The target is a DUF6911 family protein from Neisseriaceae, possibly one domain of it.

Target sequence: MKNLNFGGYGILDSNERVQFPHFINPTREIIDEIVSKTVEYNRGLIGISINPEPDIGIFQLTVEYDSGNYLPLLSMYLDDGDTDIKNWIEPKNKGKNIDIGGYFYPCEFTTKNLQVIKNLLITFIEDSNLLIHIMK

Starting binder: MEESELYQLLKLLGEVRKIDKELKEILREIYDHLVFYGDAEEAIKEAKESLADFAEELKKSGIKNPEKRIETLKKFIEIAEEYLKKNQ

Folding the sequences together gives this model.
Amino acid sequence: MKNLNFGGYGILDSNERVQFPHFINPTREIIDEIVSKTVEYNRGLIGISINPEPDIGIFQLTVEYDSGNYLPLLSMYLDDGDTDIKNWIEPKNKGKNIDIGGYFYPCEFTTKNLQVIKNLLITFIEDSNLLIHIMK
Amino acid sequence: MEESELYQLLKLLGEVRKIDKELKEILREIYDHLVFYGDAEEAIKEAKESLADFAEELKKSGIKNPEKRIETLKKFIEIAEEYLKKNQ
């Protein structure tokens, strides 16, 4: 039987880390509440993982955020055991690379739209395989 | 190009799961405490204590390549500590 572990944290402008509650099999309402809560913090991370991990396929979705920019990353195991990471692509988001958590990413991998983030996390809990068609 | 600590940890988890499921479970638990649960300092301390116990048990068991398992756990802990310093 598989469970979905949902958790994360935020870091205030003071650099204080605040741990969000950990949830097992989160609801849409919990996803909405936690994603909305992230705007209170300068940066952080939220995410969902599958337990037990599958041998092949999607095993987690993480969203690192920094200064209003959200970076969703989908992690999956390939047939050969390698790990693949897929990105959200925002083609109209052109510009310089963005600093998220001290590392630079193409800005088109990020979004400022919280509804995109909520939808990705909800899709993960309801039918994670659809994310393979949404993320690149 | 420099990969983030989280990317490095995920890559190492993937490599380990191919050859050593027991070690992968230990590393994944540390990763979860680092990323999702928030008690990473205690998890890293427990992992370091487990490393000592792990090394002793491997010597007694006669399992092949005990040094490789110990080296892998040390590498994972070092990367996890670097992540924690940057995000604490």

All structures and rankings here come from computed predictions of the interface, not from measured affinities.

## Trial 1

Problem: Binder Arg17 hydrogen-bonds to target Asp55's backbone, while binder Phe36 lies against target Gly7, Gly47, Ile48 and Ser49. How do Arg17 to Met and Phe36 to Gln compare with the baseline, the best design so far?

Solution: The variant ranks worse, with no reliable pose. Losing either the charge or the ring could be responsible.

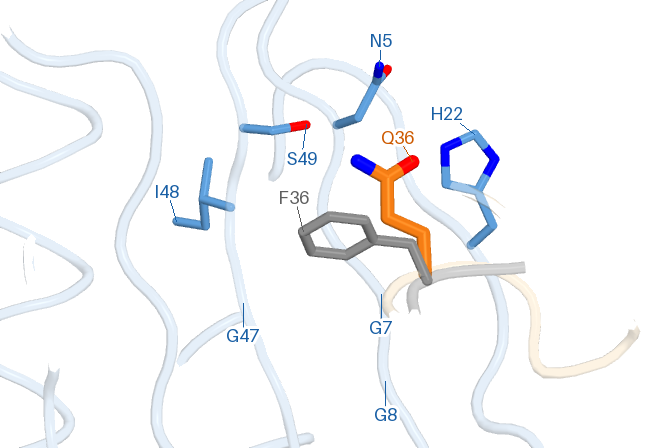
Phe36 to Gln, overlaid on the earlier pose near target Gly7 and Gly47 (old side chain gray, new orange, target blue). Dashes in these pictures mark polar contacts in a single prediction; only those that persist from model to model count as bonds in the text.

## Trial 2

Problem: Binder Glu5 hydrogen-bonds to target Tyr103. What follows from Glu5 to Lys with Phe36 to Leu?

Solution: It ranks worse and cannot be docked confidently. The glycine-rich patch may need Phe36's flat ring, though the charge reversal could also matter.

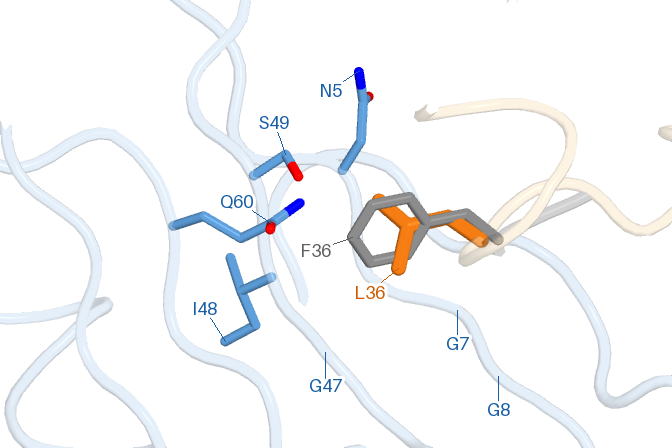
Phe36 to Leu near target Gly7 and Gly47.

## Trial 3

Problem: In helix 2, binder Arg28 salt-bridges target Glu53 and hydrogen-bonds to target Gln60. What does Arg28 to Lys do?

Solution: The ranking is about the same, so Arg28 stays. Lysine drops the Gln60 bond but keeps the salt bridge, apparently the more useful contact.

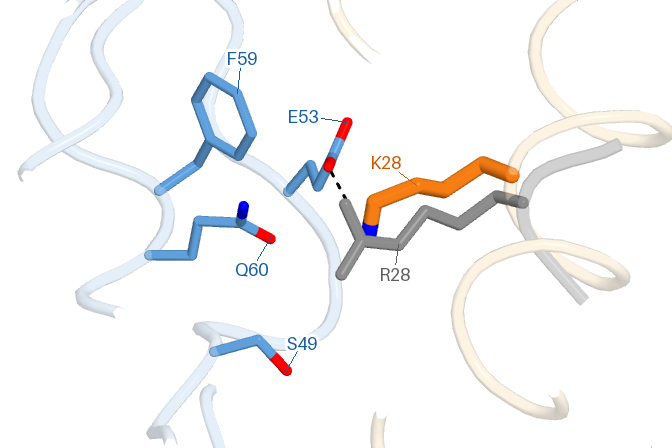
Arg28 to Lys near target Glu53 and Gln60.

## Trial 4

Problem: Binder Glu2 rests on target Tyr103. How does Glu2 to Leu fare with Arg28 to Met, facing target Glu53?

Solution: The pair ranks worse, its placement uncertain. Methionine cannot form a salt bridge, but neither substitution is isolated.

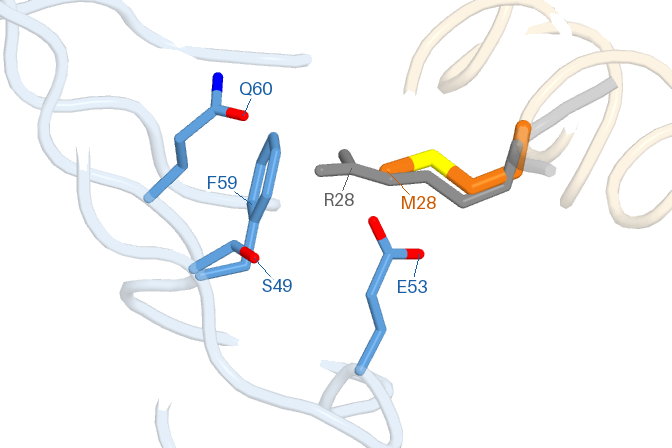
Arg28 to Met near target Glu53.

## Trial 5

Problem: Binder Leu10 touches target Phe59, and binder Tyr37 touches target His22. What about Leu10 to Ala with Tyr37 to Met?

Solution: This ranks worse, and no dependable pose emerges. Both side chains shrink, plausibly costing packing.

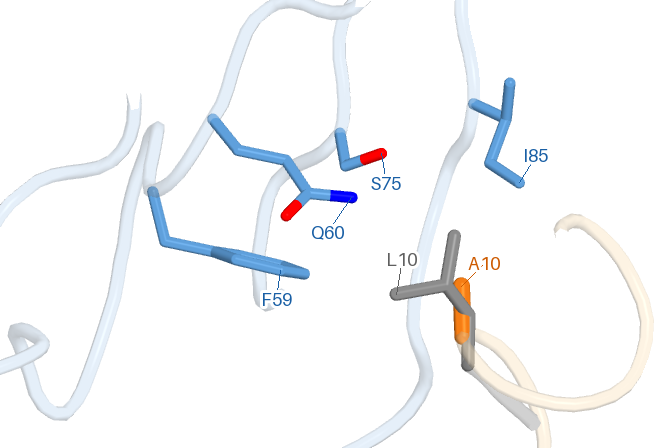
Leu10 to Ala near target Phe59.

## Trial 6

Problem: Binder Leu6 grazes target Leu45, and binder Asn87 hydrogen-bonds to target Arg17 and Arg43. What comes of Leu6 to Ala with Asn87 to Tyr?

Solution: The design ranks far better and becomes the baseline. Tyr87 packs against target Ile11, and binder Met1 gains target Tyr105, Pro106 and Phe109. Added nonpolar contact probably helps, though the credit cannot be divided.

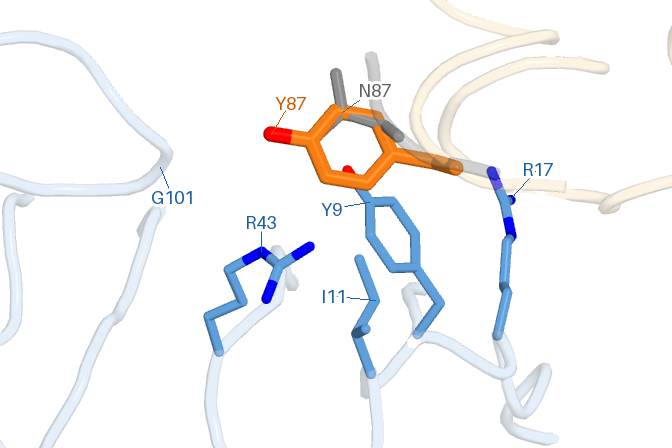
Asn87 to Tyr near target Tyr9 and Ile11.

## Trial 7

Problem: Binder Lys24 salt-bridges target Glu53. What is the effect of Lys24 to Ile?

Solution: It ranks far worse, without a trustworthy pose. The charge pair likely anchors helix 2.

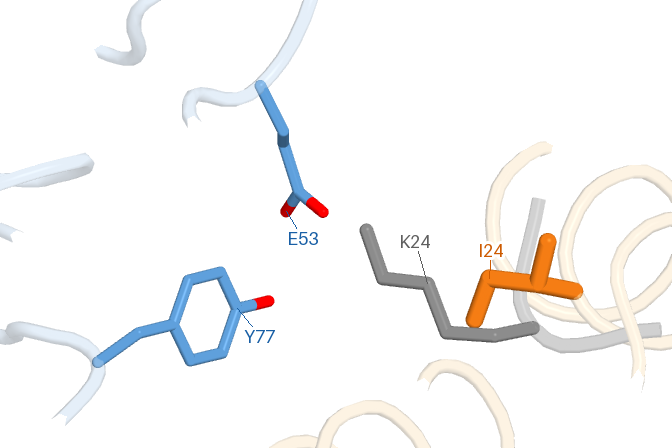
Lys24 to Ile near target Glu53 and Tyr77.

## Trial 8

Problem: Binder Arg28 still engages target Glu53 and Gln60. How does Arg28 to Lys fare on this baseline?

Solution: It ranks better and is kept. The salt bridge survives, binder Leu10 regains target Phe59, and binder Phe36 adds a backbone bond to target Gly8. The benefit seems indirect and dependent on the surrounding sequence.

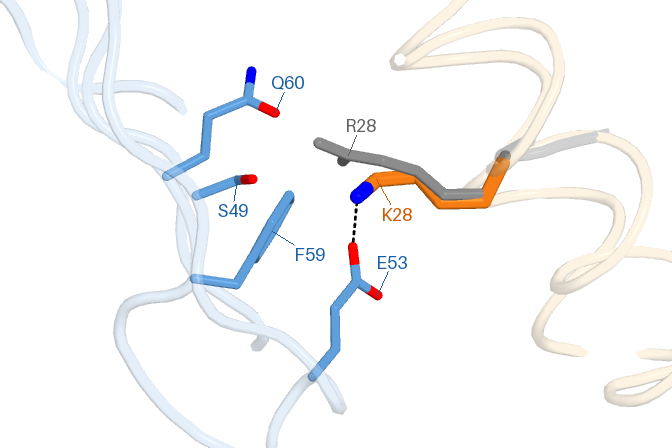
Arg28 to Lys beside target Glu53 and Phe59.

## Trial 9

Problem: Binder Ser4 hydrogen-bonds to target Glu64, while binder His33 brushes target Arg17. What results from Ser4 to Gly with His33 to Ala?

Solution: The variant ranks worse. The Glu64 bond disappears, as does binder Glu2's hold on target Phe104, perhaps with too little gained in return.

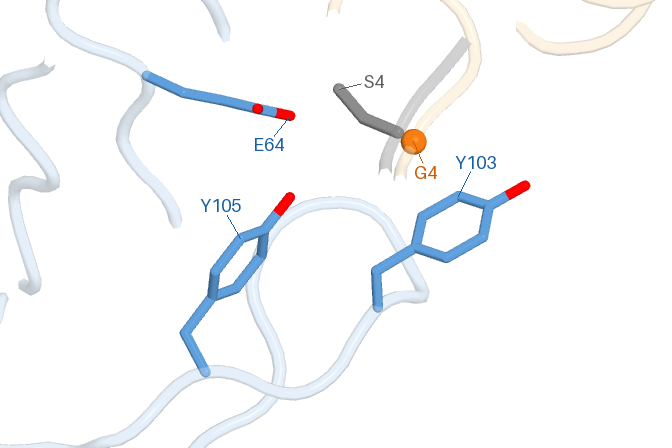
Ser4 to Gly near target Glu64 and Tyr103.

## Trial 10

Problem: In helix 4, binder Tyr83 packs against and hydrogen-bonds to target Tyr9. How does Tyr83 to Lys rank?

Solution: Far worse. Lysine keeps a hydrogen bond but not the packing, suggesting that the ring matters.

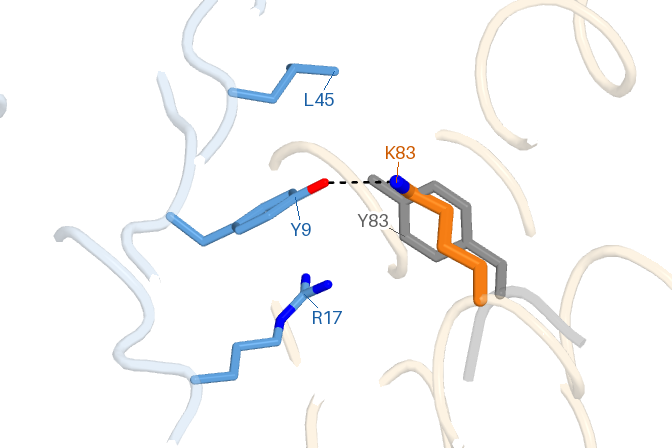
Tyr83 to Lys near target Tyr9.

## Trial 11

Problem: Binder Glu2 hydrogen-bonds to target Phe104's backbone, and binder Leu34's backbone bonds to target Arg17. What happens with Glu2 to Leu and Leu34 to Tyr?

Solution: Together they rank far worse. Tyr34 keeps its bond, but Leu2 only packs, and binder Met1 and Glu5 lose contacts. A loosened N-terminus may contribute.

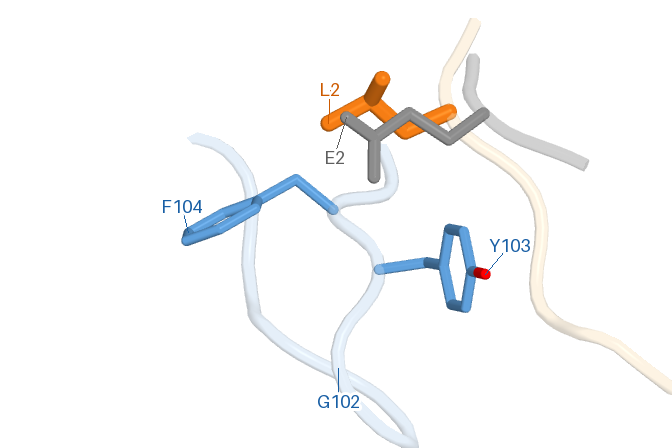
Glu2 to Leu near target Tyr103 and Phe104.

## Trial 12

Problem: Binder Glu3 scarcely reaches target Tyr103. What does Glu3 to Tyr do?

Solution: The ranking is essentially unchanged, and Glu3 stays. The ring makes just as little contact, probably explaining the tie.

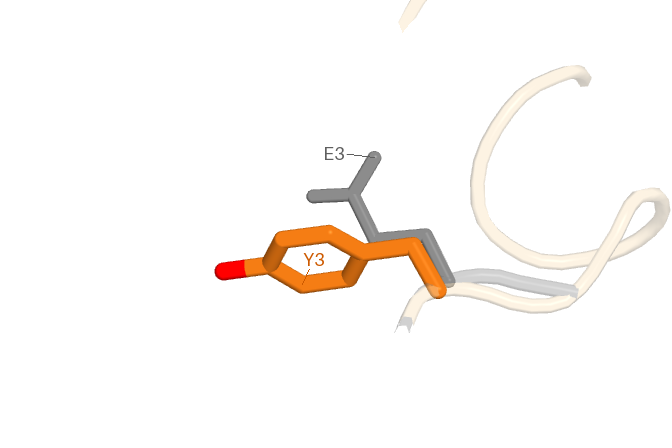
Glu3 to Tyr, with no target residue close enough to draw.

## Trial 13

Problem: Binder Lys18 salt-bridges target Asp82, and binder Tyr37 lies against target Asn5 and His22. How do Lys18 to Leu and Tyr37 to His fare?

Solution: They rank far worse. Leu18 touches only target Gly81, and His37 only His22. The lost salt bridge or the reduced packing could be responsible.

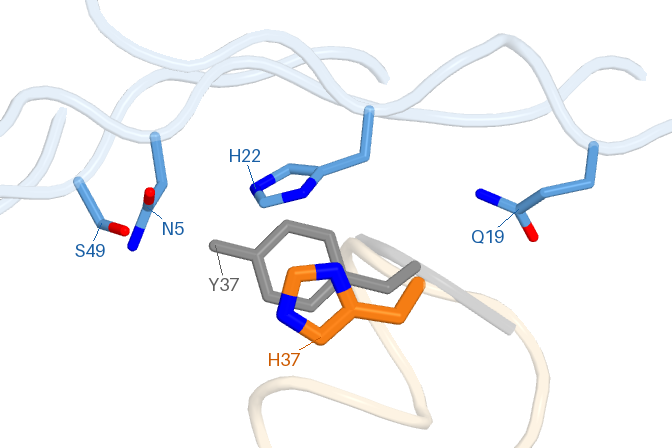
Tyr37 to His near target Asn5 and His22.

## Trial 14

Problem: Binder Lys24 now engages target Tyr77 as well as Glu53. What follows from Lys24 to Glu?

Solution: The design ranks far worse and has no convincing pose. As with isoleucine, the salt bridge becomes impossible, and glutamate may also repel Glu53.

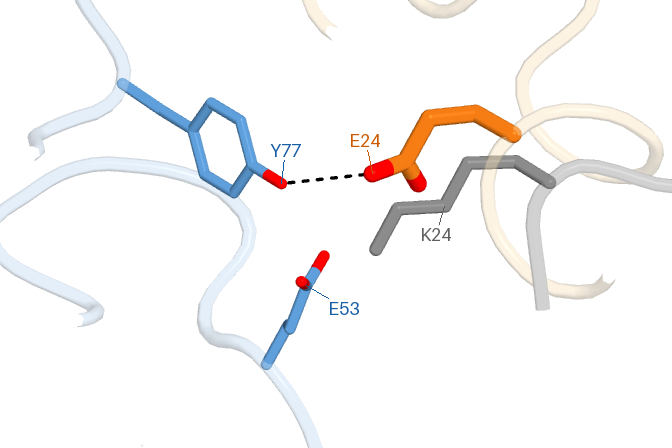
Lys24 to Glu near target Glu53 and Tyr77.

## Trial 15

Problem: Binder Gln8 only skims target Tyr103. What comes of Gln8 to Glu?

Solution: It ranks worse. Glu8 makes no lasting contact, and binder Ser4 loses its bond to target Glu64. These small shifts do not clearly explain the result.

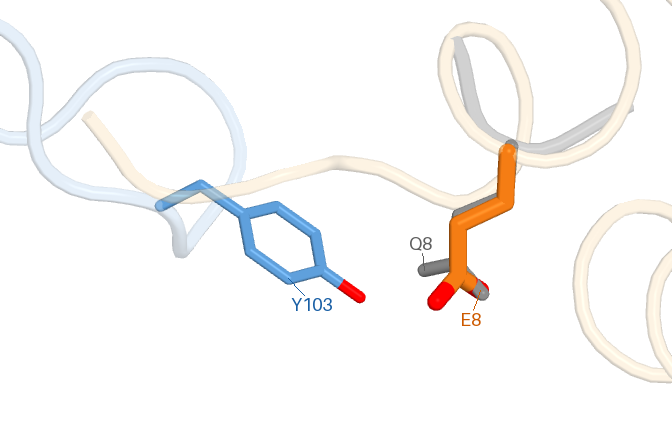
Gln8 to Glu near target Tyr103.

## Trial 16

Problem: Binder Tyr87 sits against target Tyr9 and Ile11. How does Tyr87 to Leu compare?

Solution: Leucine ranks worse. It touches target Tyr9 and Arg17 but misses Ile11, so the longer ring probably fits better.

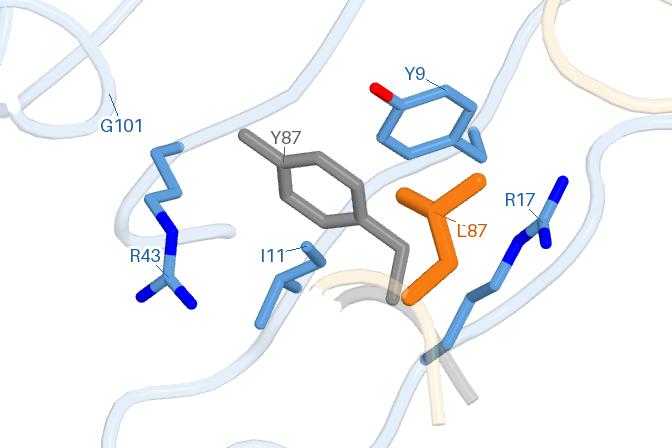
Tyr87 to Leu near target Tyr9 and Ile11.

## Trial 17

Problem: Binder Glu3 hardly meets target Tyr103, while binder Ser4 bonds to target Glu64. What happens when Glu3 to Tyr joins Ser4 to Gly?

Solution: The pair ranks better and is adopted. Tyr3 packs against target Leu73 and Tyr105 and hydrogen-bonds to target Asn87, while Gly4's backbone bonds to Tyr105. Since Tyr3 alone was neutral, glycine's flexibility may let the ring reach the target, offsetting binder Glu2's lost bonds to target Phe104.

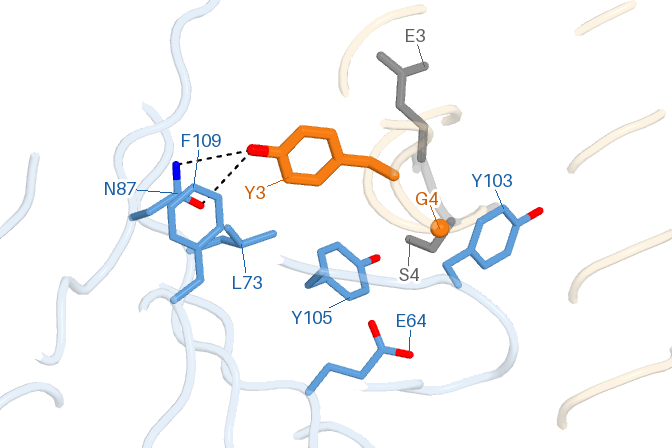
Glu3 to Tyr and Ser4 to Gly near target Leu73 and Tyr105.

## Trial 18

Problem: Binder Arg17 contacts target Asp55 and Tyr77, and binder Tyr31 hydrogen-bonds to target Gln60. What results from Arg17 to Lys with Tyr31 to Leu?

Solution: This ranks far worse. Lys17 preserves arginine's contacts, whereas Leu31 leaves Gln60 and binder Phe36 loses several partners. That points to Tyr31's removal, without isolating it.

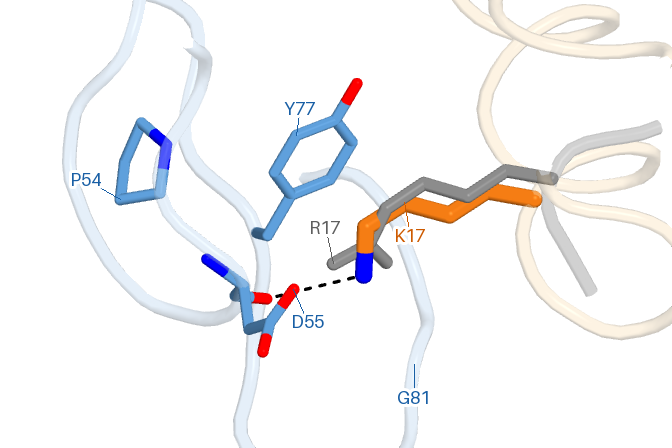
Arg17 to Lys near target Asp55 and Tyr77.

## What this target wants

The best design comes from trial 17 and carries Glu3 to Tyr, Ser4 to Gly, Leu6 to Ala, Arg28 to Lys and Asn87 to Tyr. It ranks far better than the start, with a confidently predicted interface.

Final binder: MEYGEAYQLLKLLGEVRKIDKELKEILKEIYDHLVFYGDAEEAIKEAKESLADFAEELKKSGIKNPEKRIETLKKFIEIAEEYLKKYQ

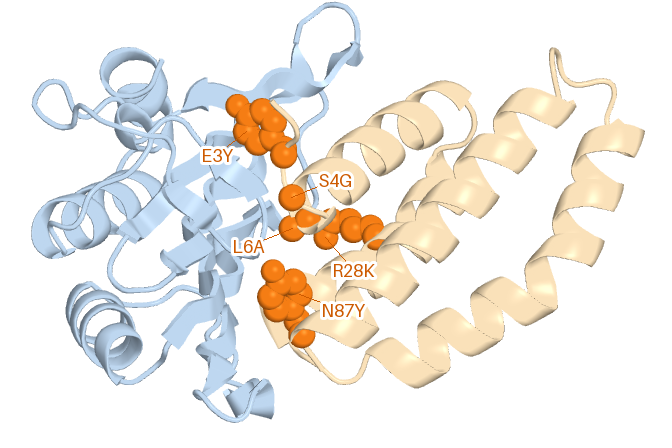
The final complex, target pale blue and binder pale orange, with substituted side chains as orange spheres.

The predictions favor lysines at binder positions 24 and 28 facing target Glu53, tyrosines at binder positions 83 and 87 beside target Tyr9 and Ile11, and binder Tyr3 with Gly4 against target Tyr105.

More tentatively, since they were changed only in pairs, the predictions favor keeping binder Phe36 over the target's glycine-rich strands, binder Tyr31 and Tyr37 at target Gln60 and His22, and binder Arg17 and Lys18 near target Asp55 and Asp82. They disfavor removing the positive charge at binder position 24, adding an acid at position 8, and trading interface rings for non-aromatic side chains.